# Fitting an antibody to a Pseudomonas DUF6957 protein

How can one binder satisfy both oily helices and polar loops? This site on a DUF6957 domain-containing protein from Pseudomonas posed that problem: its leucines and valines suit burial, while nearby arginines and a terminal histidine need water or polar partners. The binder was an antibody Fv. All structures and outcomes here were computed, and none was measured.

Target sequence: MDVKELVGQAWDALYSEGTPMPGCQLAEAEAVIEVQRRFPRKPYCLVRQWALIDLECPAAALTLIERSGRRPTVVFAHCIVSDSAHRGPPGNWIRSTFEVSRDDSAGLFESRNTVYVLLGPGTRRTAPLGVVMSIH

Starting Fv: VH: QVQLVQSGAEVKKPGASVKVSCKASGYTFTNDYINWMRQAPGQGLEWMGWINLKNGYATYADKFQGRVTFTLDTSISTAYMELSRLRSDDTAVYYCARREGPLTFLEYWGQGTLVTVSS VL: DVVMTQSPLSLPVTLGQPASISCRSSQSDPELFPRFYRHWYLQKPGQSPQLLIYLASKRLSGVPDRFSGSGSGTDFTLKISRVEAEDVGVYYCMQARGGRYTFGQGTKLEIK

Folding the sequences together gives this model.
Amino acid sequence: MDVKELVGQAWDALYSEGTPMPGCQLAEAEAVIEVQRRFPRKPYCLVRQWALIDLECPAAALTLIERSGRRPTVVFAHCIVSDSAHRGPPGNWIRSTFEVSRDDSAGLFESRNTVYVLLGPGTRRTAPLGVVMSIH
Amino acid sequence: QVQLVQSGAEVKKPGASVKVSCKASGYTFTNDYINWMRQAPGQGLEWMGWINLKNGYATYADKFQGRVTFTLDTSISTAYMELSRLRSDDTAVYYCARREGPLTFLEYWGQGTLVTVSS
Amino acid sequence: DVVMTQSPLSLPVTLGQPASISCRSSQSDPELFPRFYRHWYLQKPGQSPQLLIYLASKRLSGVPDRFSGSGSGTDFTLKISRVEAEDVGVYYCMQARGGRYTFGQGTKLEIK
């Protein structure tokens, strides 16, 4: 796969249509309280304009992810609202590492080191592992 | 094709500021970044930070926090790097670089701008 | 903070002989797929750096197949199977992680 083809697939992963999902319906302040109640020792990141991306993996890669206690799903968000670890300014985009757990009714996505609060509506879609992992 | 053309060489005294421009031409994707690097004479490349072309937000490497500012003028497709309180060890070639799309590698580099800081 | 250590820093090579450059990340927290965050650049004398290898092992269009990249974990390698005069320059590895870029110190390849 050359660079031009990879770029096209990366844009598709970030911007293609997906299945709508409702996300967290709480106001921002209430969402912070809830994530801190559920995960009191873990950094959190509130995001908007998010997508769950299910990763199309070769069997060997899937095995590695699952043996690490995770699932082949990440969150991509176009807009950081706030980040308890101060990793970037508001308005920047972010991609999580692999899913440890997820509560779709509460709009919570747990990665190894961070809980993402998925504020308001988002989408779910599928994309190749190698394409998604190449995104900055 | 994408080209990055930087402003010309500068000579500055210690304590001054310098502003280097990086003009982009060609078709580019939205939601992308301009990265700034520098290279002191005989030394390696050092990443200084990036600016998001869509929203103008910047991230700076810790070493440069408080001394460097990245800005944009989208009407002329130009990014700027301003480094203040210059010291003699800021003498370097400064590069802008841009990736194509949202990818992690830097495919397009400017020609470099030599900034010399001497008394 | 991450340090990328290249070895060797100076690499004199006889024309037609192989060359190998290593790059080690100080990051002890292993990434499952670190190959997606490792890239190699060549800076020829008097020029800007140019992308050579991306995603650890993929050659940019126009890069000769005598160049190969490999590695896993924290350890990555660039190899040149038969060095030619046009390969002279400084080679940099780069890690892109956590929204930050880190370059190795550079390896100066020279013909001896």

Binder residues carry HC (heavy chain) or LC (light chain), and unprefixed residues belong to the target. Numbering is sequential along each chain. Every step began from the working design, meaning the best so far.

## 1. HC Y33F

HC Tyr33, in CDR-H1, lay against Trp93 and hydrogen-bonded to it. Carrying Y33F, the binder formed a weaker predicted interaction than the working design. No reliable pose emerged, but phenylalanine lacks the hydroxyl, so the hydrogen bond probably mattered.

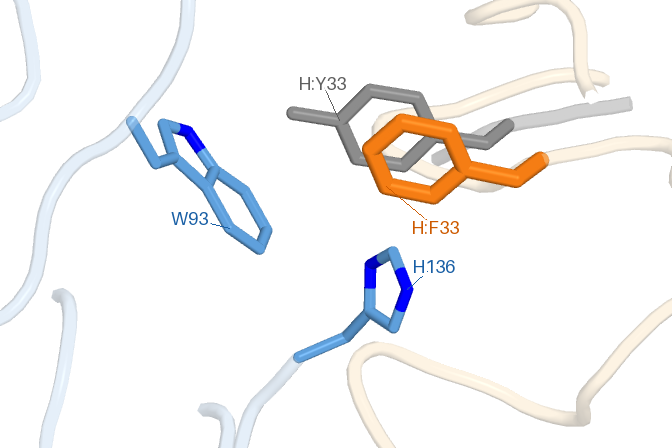
HC Y33F is shown with the old side chain in gray, the new in orange, and target Trp93 and His136 in blue. The close-ups each come from a single predicted structure, whose polar contacts are dashed; a bond that most other predictions lack is treated as absent in the text.

## 2. HC Y33W + HC N52Y + LC Y54F

HC Tyr33 engaged Trp93, HC Asn52 grazed Asn92, and framework residue LC Tyr54 hydrogen-bonded to the backbone of Met1 and Val3. Predicted binding after these swaps was greatly reduced. The pose was uncertain; losing two hydroxyls while adding bulk may have hurt, though no swap could be blamed individually.

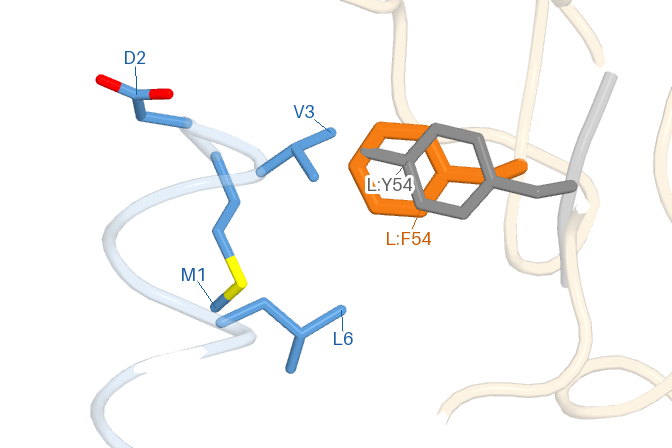
LC Y54F is shown beside target Met1, Asp2, Val3 and Leu6.

## 3. HC R99S + LC Y54R + LC R100T

HC Arg99 hydrogen-bonded to His136, LC Arg100 brushed it, and LC Tyr54 held the target's N-terminus. Relative to the working design, the trio was predicted to strongly disfavor complex formation. No dependable structure resulted, but contacts at both ends of the target chain may have suffered.

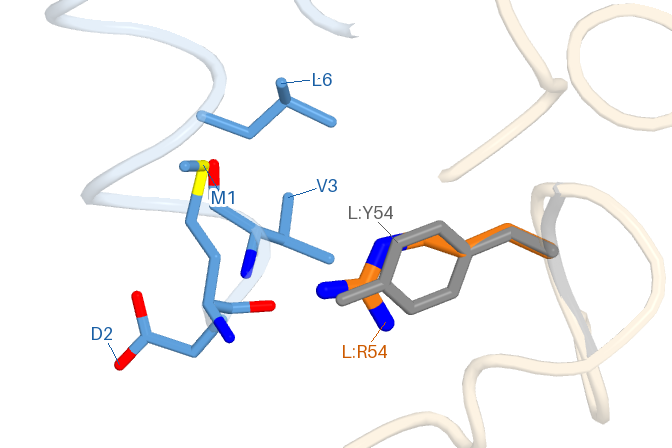
LC Y54R is laid onto the earlier pose near target Met1 and Val3.

## 4. HC Y57V

HC Tyr57, in CDR-H2, rested on Pro89 in a target loop. The prediction for Y57V was an impairment. Valine's placement was unclear, but in this background its shorter side chain may have covered the proline less well.

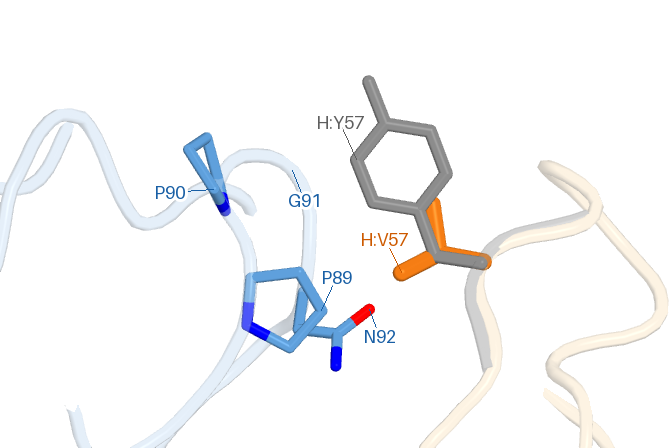
HC Y57V is laid onto the earlier pose near target Pro89 and Pro90.

## 5. HC R99Q

HC Arg99, in CDR-H3, both touched and hydrogen-bonded to His136. R99Q read as a loss in predicted affinity. Glutamine may have lacked the necessary reach or charge, although the model was too uncertain to tell.

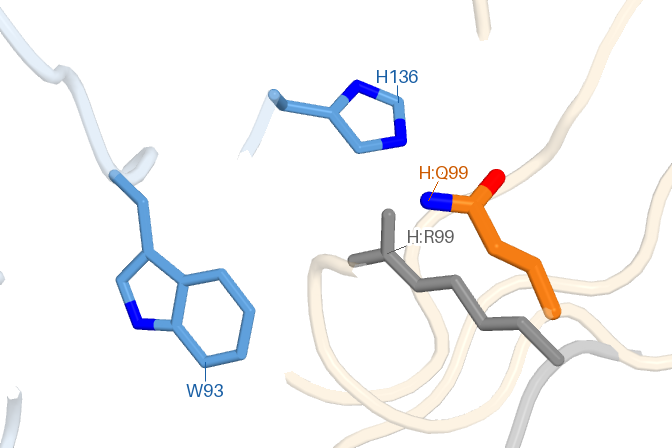
HC R99Q is shown with target Trp93 and His136.

## 6. HC N55F

HC Asn55, in CDR-H2, only skimmed Gly91 and Asn92. With N55F, the modelled interaction was weaker than the working design's. The geometry stayed unresolved, but a large nonpolar ring plausibly suited this polar turn poorly.

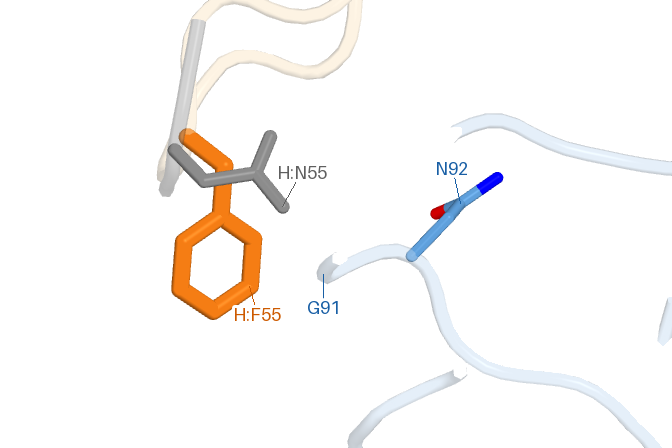
HC N55F is shown with target Gly91 and Asn92.

## 7. LC F36Y

LC Phe36, in CDR-L1, covered Gly130 and Met133 on a target helix. Predicted binding improved after F36Y, and the swap was kept. Tyrosine touched the same residues, so the contacts did not explain the gain. Its hydroxyl may have suited a partly exposed position.

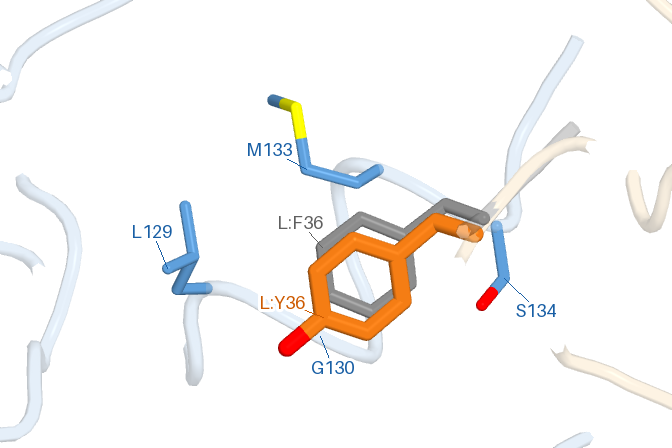
LC F36Y is shown with target Gly130 and Met133.

## 8. HC Y57V + HC P102F + LC P30D

HC Tyr57 lay on Pro89 and Pro90, while HC Pro102, in CDR-H3, met Ala10, Leu14 and Ile135. LC Pro30, in CDR-L1, had no consistent partner. Relative to the working design, the combination was predicted to favor complex formation, and all three swaps were carried forward.

HC Phe102 reached Trp11, Leu14 and Tyr15 while preserving the backbone hydrogen bond to His136. LC Asp30 formed a salt bridge with Arg112, and HC Val57 retained Pro89. Because Y57V alone had hurt, the aromatic packing, the charge pairing or both probably supplied the gain.

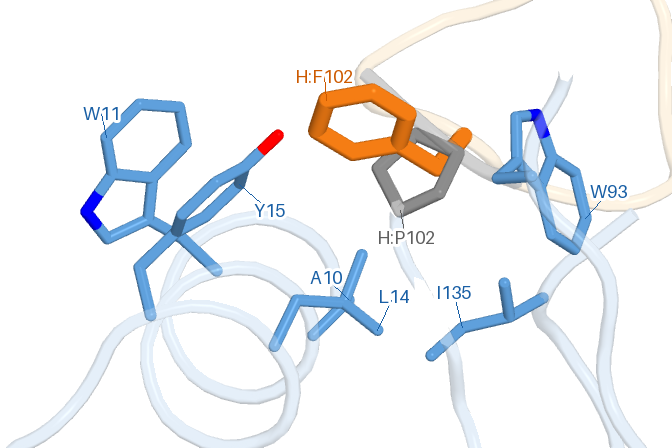
HC P102F is shown among target Ala10, Trp11, Leu14, Tyr15 and Ile135.

## 9. LC Y101Q

LC Tyr101, in CDR-L3, leaned on His136. Y101Q was a predicted wash and was not adopted. Glutamine made no lasting contact, while HC Phe102 exchanged Trp11 for Trp93 and Ile135. Either the tyrosine contributed little or that repacking compensated.

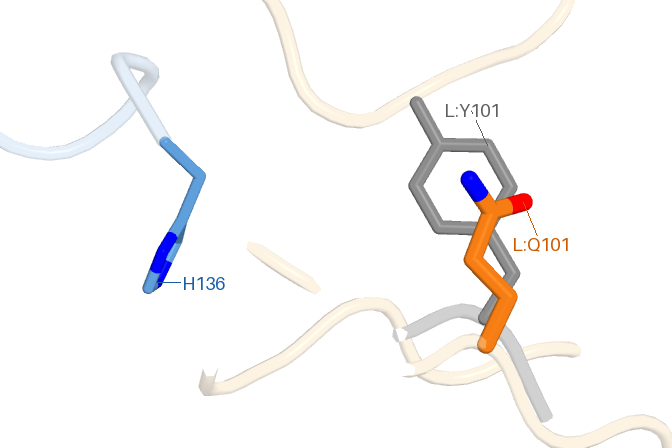
LC Y101Q is shown with target His136.

## 10. HC T104S + HC F105G + LC Y36L

In CDR-H3, HC Thr104 shared a backbone hydrogen bond with Ser134, and HC Phe105 touched Val3. LC Tyr36 covered Gly130 and Met133. The swaps read as a large loss in predicted affinity. No trustworthy pose remained; shrinking three side chains together probably removed too much packing surface.

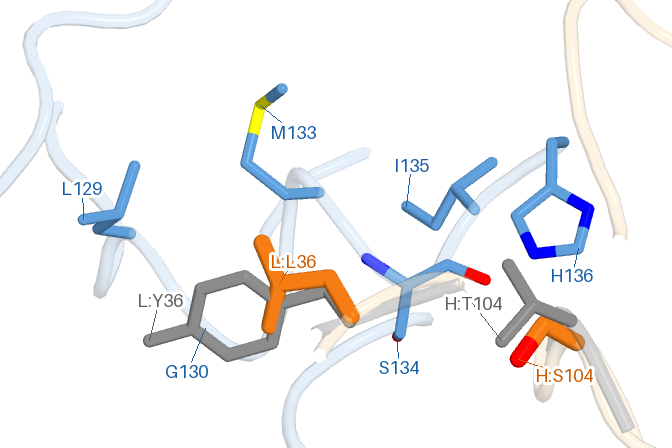
HC T104S + LC Y36L are shown with target Gly130, Met133, Ser134 and His136.

## 11. HC T104P

Besides its backbone bond, HC Thr104 pressed against Ser134 and His136. Carrying T104P, the binder formed a stronger predicted interaction and became the working design.

Proline, which has no backbone NH, lost the Ser134 bond but stayed against His136. Nearby, HC Phe102 left Trp11 and gained Phe76, Trp93 and Ile135. Proline may have stiffened the loop in a useful shape, repaying the lost bond.

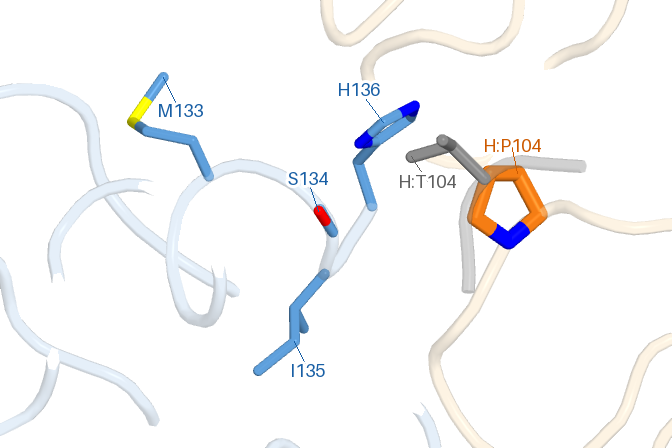
HC T104P is shown with target Ser134, Ile135 and His136.

## 12. HC Y33W + HC P104L + LC Y37A

HC Tyr33 hydrogen-bonded to Trp93 and LC Tyr37 to Arg95, while both LC Tyr37 and HC Pro104 touched His136. Computed binding fell after these swaps. HC Leu104 restored the Ser134 backbone bond, but HC Trp33 kept only packing, and LC Ala37 lost contact. The missing tyrosine bonds may explain the decline, although the swaps were not separated.

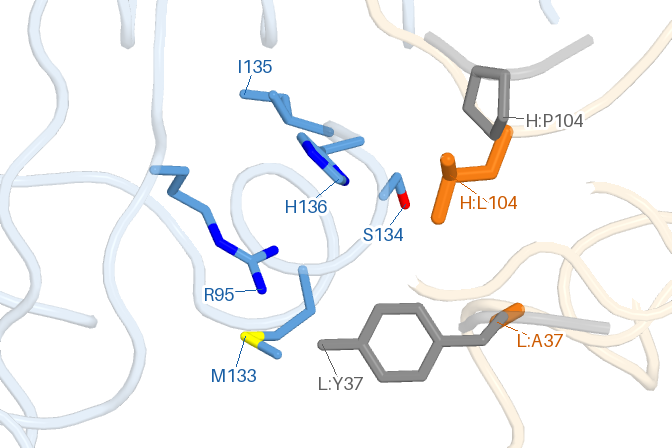
HC P104L + LC Y37A are shown with target Arg95, Ser134 and His136.

## 13. LC Y36M

LC Tyr36 lay over Gly130 and Met133, and its backbone now bonded to His136. Compared with the working design, Y36M was predicted to disfavor the complex. Methionine preserved those contacts, but HC Thr59 lost Asn92, and HC Leu103 lost Ala10 and Ile135. A rigid ring perhaps seated the whole binder better than a flexible chain.

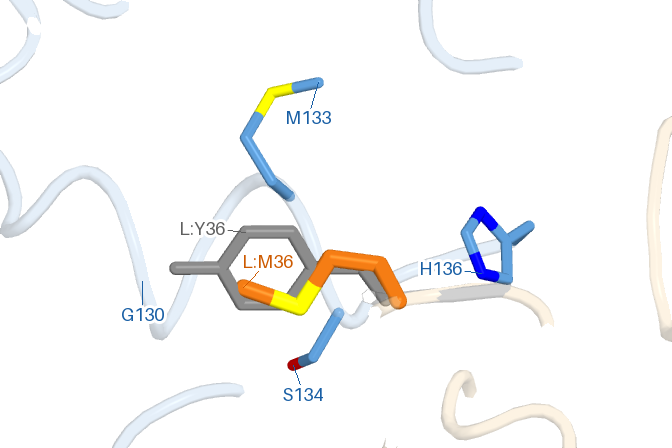
LC Y36M is shown with target Gly130, Met133 and His136.

## 14. LC D30P

LC Asp30 sat against Arg112, and this swap restored the original proline. The prediction was a severe impairment. Proline found no stable partner, the pose shifted, and CDR-H2 lost its hydrogen bonds to Gly91 and Asn92. This isolated reversal suggested that aspartate mattered in step 8, probably by anchoring CDR-L1 near a positive charge.

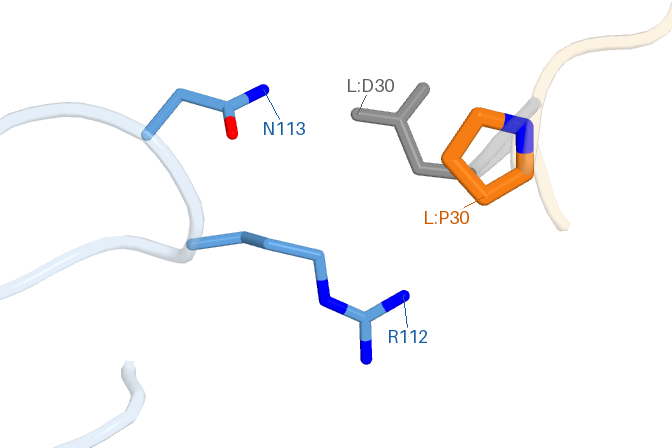
LC D30P is shown with target Arg112 and Asn113.

## 15. HC N55R + LC L32E + LC A96S

HC Asn55 now hydrogen-bonded to the Gly91 backbone, LC Leu32 nestled against Ile65, Ser68 and Phe98, and the LC Ala96 backbone bonded to His136. The set read as a steep drop in predicted affinity.

LC Glu32 formed salt bridges with Arg70 and Arg112, but HC Arg55 disengaged and LC Ser96 scarcely reached His136. The new charge pairs apparently could not replace the lost packing and hydrogen bonds.

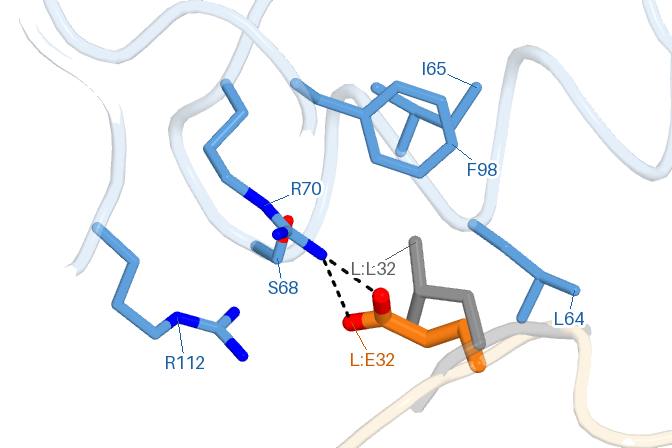
LC L32E is shown with target Ile65, Arg70, Phe98 and Arg112.

## 16. HC T59P

HC Thr59, in CDR-H2, hydrogen-bonded to Asn92. With T59P, the modelled interaction roughly matched that of the working design, which was retained. Both that bond and the one from HC Asn55 to Gly91 disappeared, suggesting that they added little net stability.

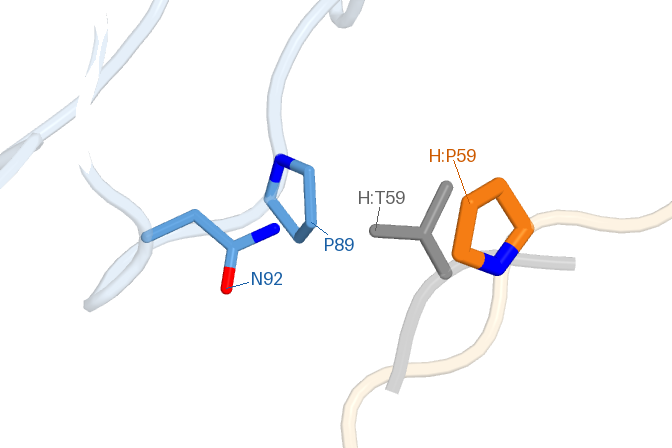
HC T59P is shown with target Pro89 and Asn92.

## What this target wants

The best design came from step 11 and carried HC Y57V + HC P102F + HC T104P + LC P30D + LC F36Y. Its predicted binding was far better than the starting Fv's, with moderate confidence in the modelled interface.

Final Fv: VH: QVQLVQSGAEVKKPGASVKVSCKASGYTFTNDYINWMRQAPGQGLEWMGWINLKNGVATYADKFQGRVTFTLDTSISTAYMELSRLRSDDTAVYYCARREGFLPFLEYWGQGTLVTVSS VL: DVVMTQSPLSLPVTLGQPASISCRSSQSDDELFPRYYRHWYLQKPGQSPQLLIYLASKRLSGVPDRFSGSGSGTDFTLKISRVEAEDVGVYYCMQARGGRYTFGQGTKLEIK

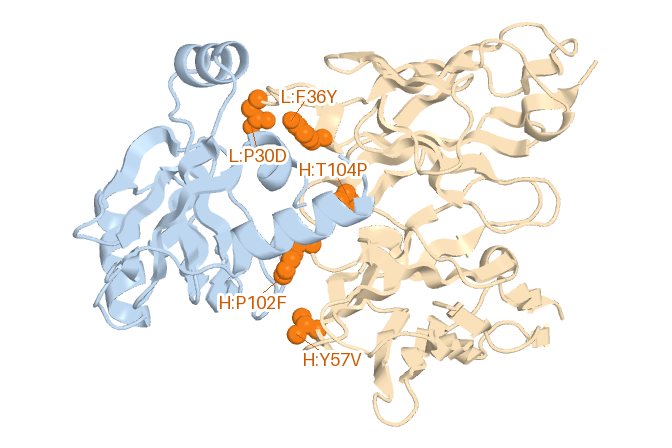
The final complex is shown with the target in pale blue, the binder in pale orange and the changed side chains as orange spheres.

The predictions favored a hydrophobic CDR-H3, with HC Phe102 and HC Leu103 against the target's N-terminal helix and Ile135, and HC Pro104 beside His136. In CDR-L1, they favored acidic LC Asp30 near Arg112 and aromatic LC Tyr36 over Gly130 and Met133, while nonpolar LC Leu32 and LC Phe33 covered Ile65 and Phe98.

They also favored keeping HC Tyr33 for its hydrogen bond, and HC Arg99, although the latter made no clear contact in the final model. Support for the hydrogen-bonding LC Tyr37 and LC Tyr54 came only from combined swaps. The changes to avoid, by these predictions, were removing those tyrosine hydroxyls, putting bulky residues at HC position 55, abandoning the ring at LC position 36, and trading hydrophobic packing for salt bridges.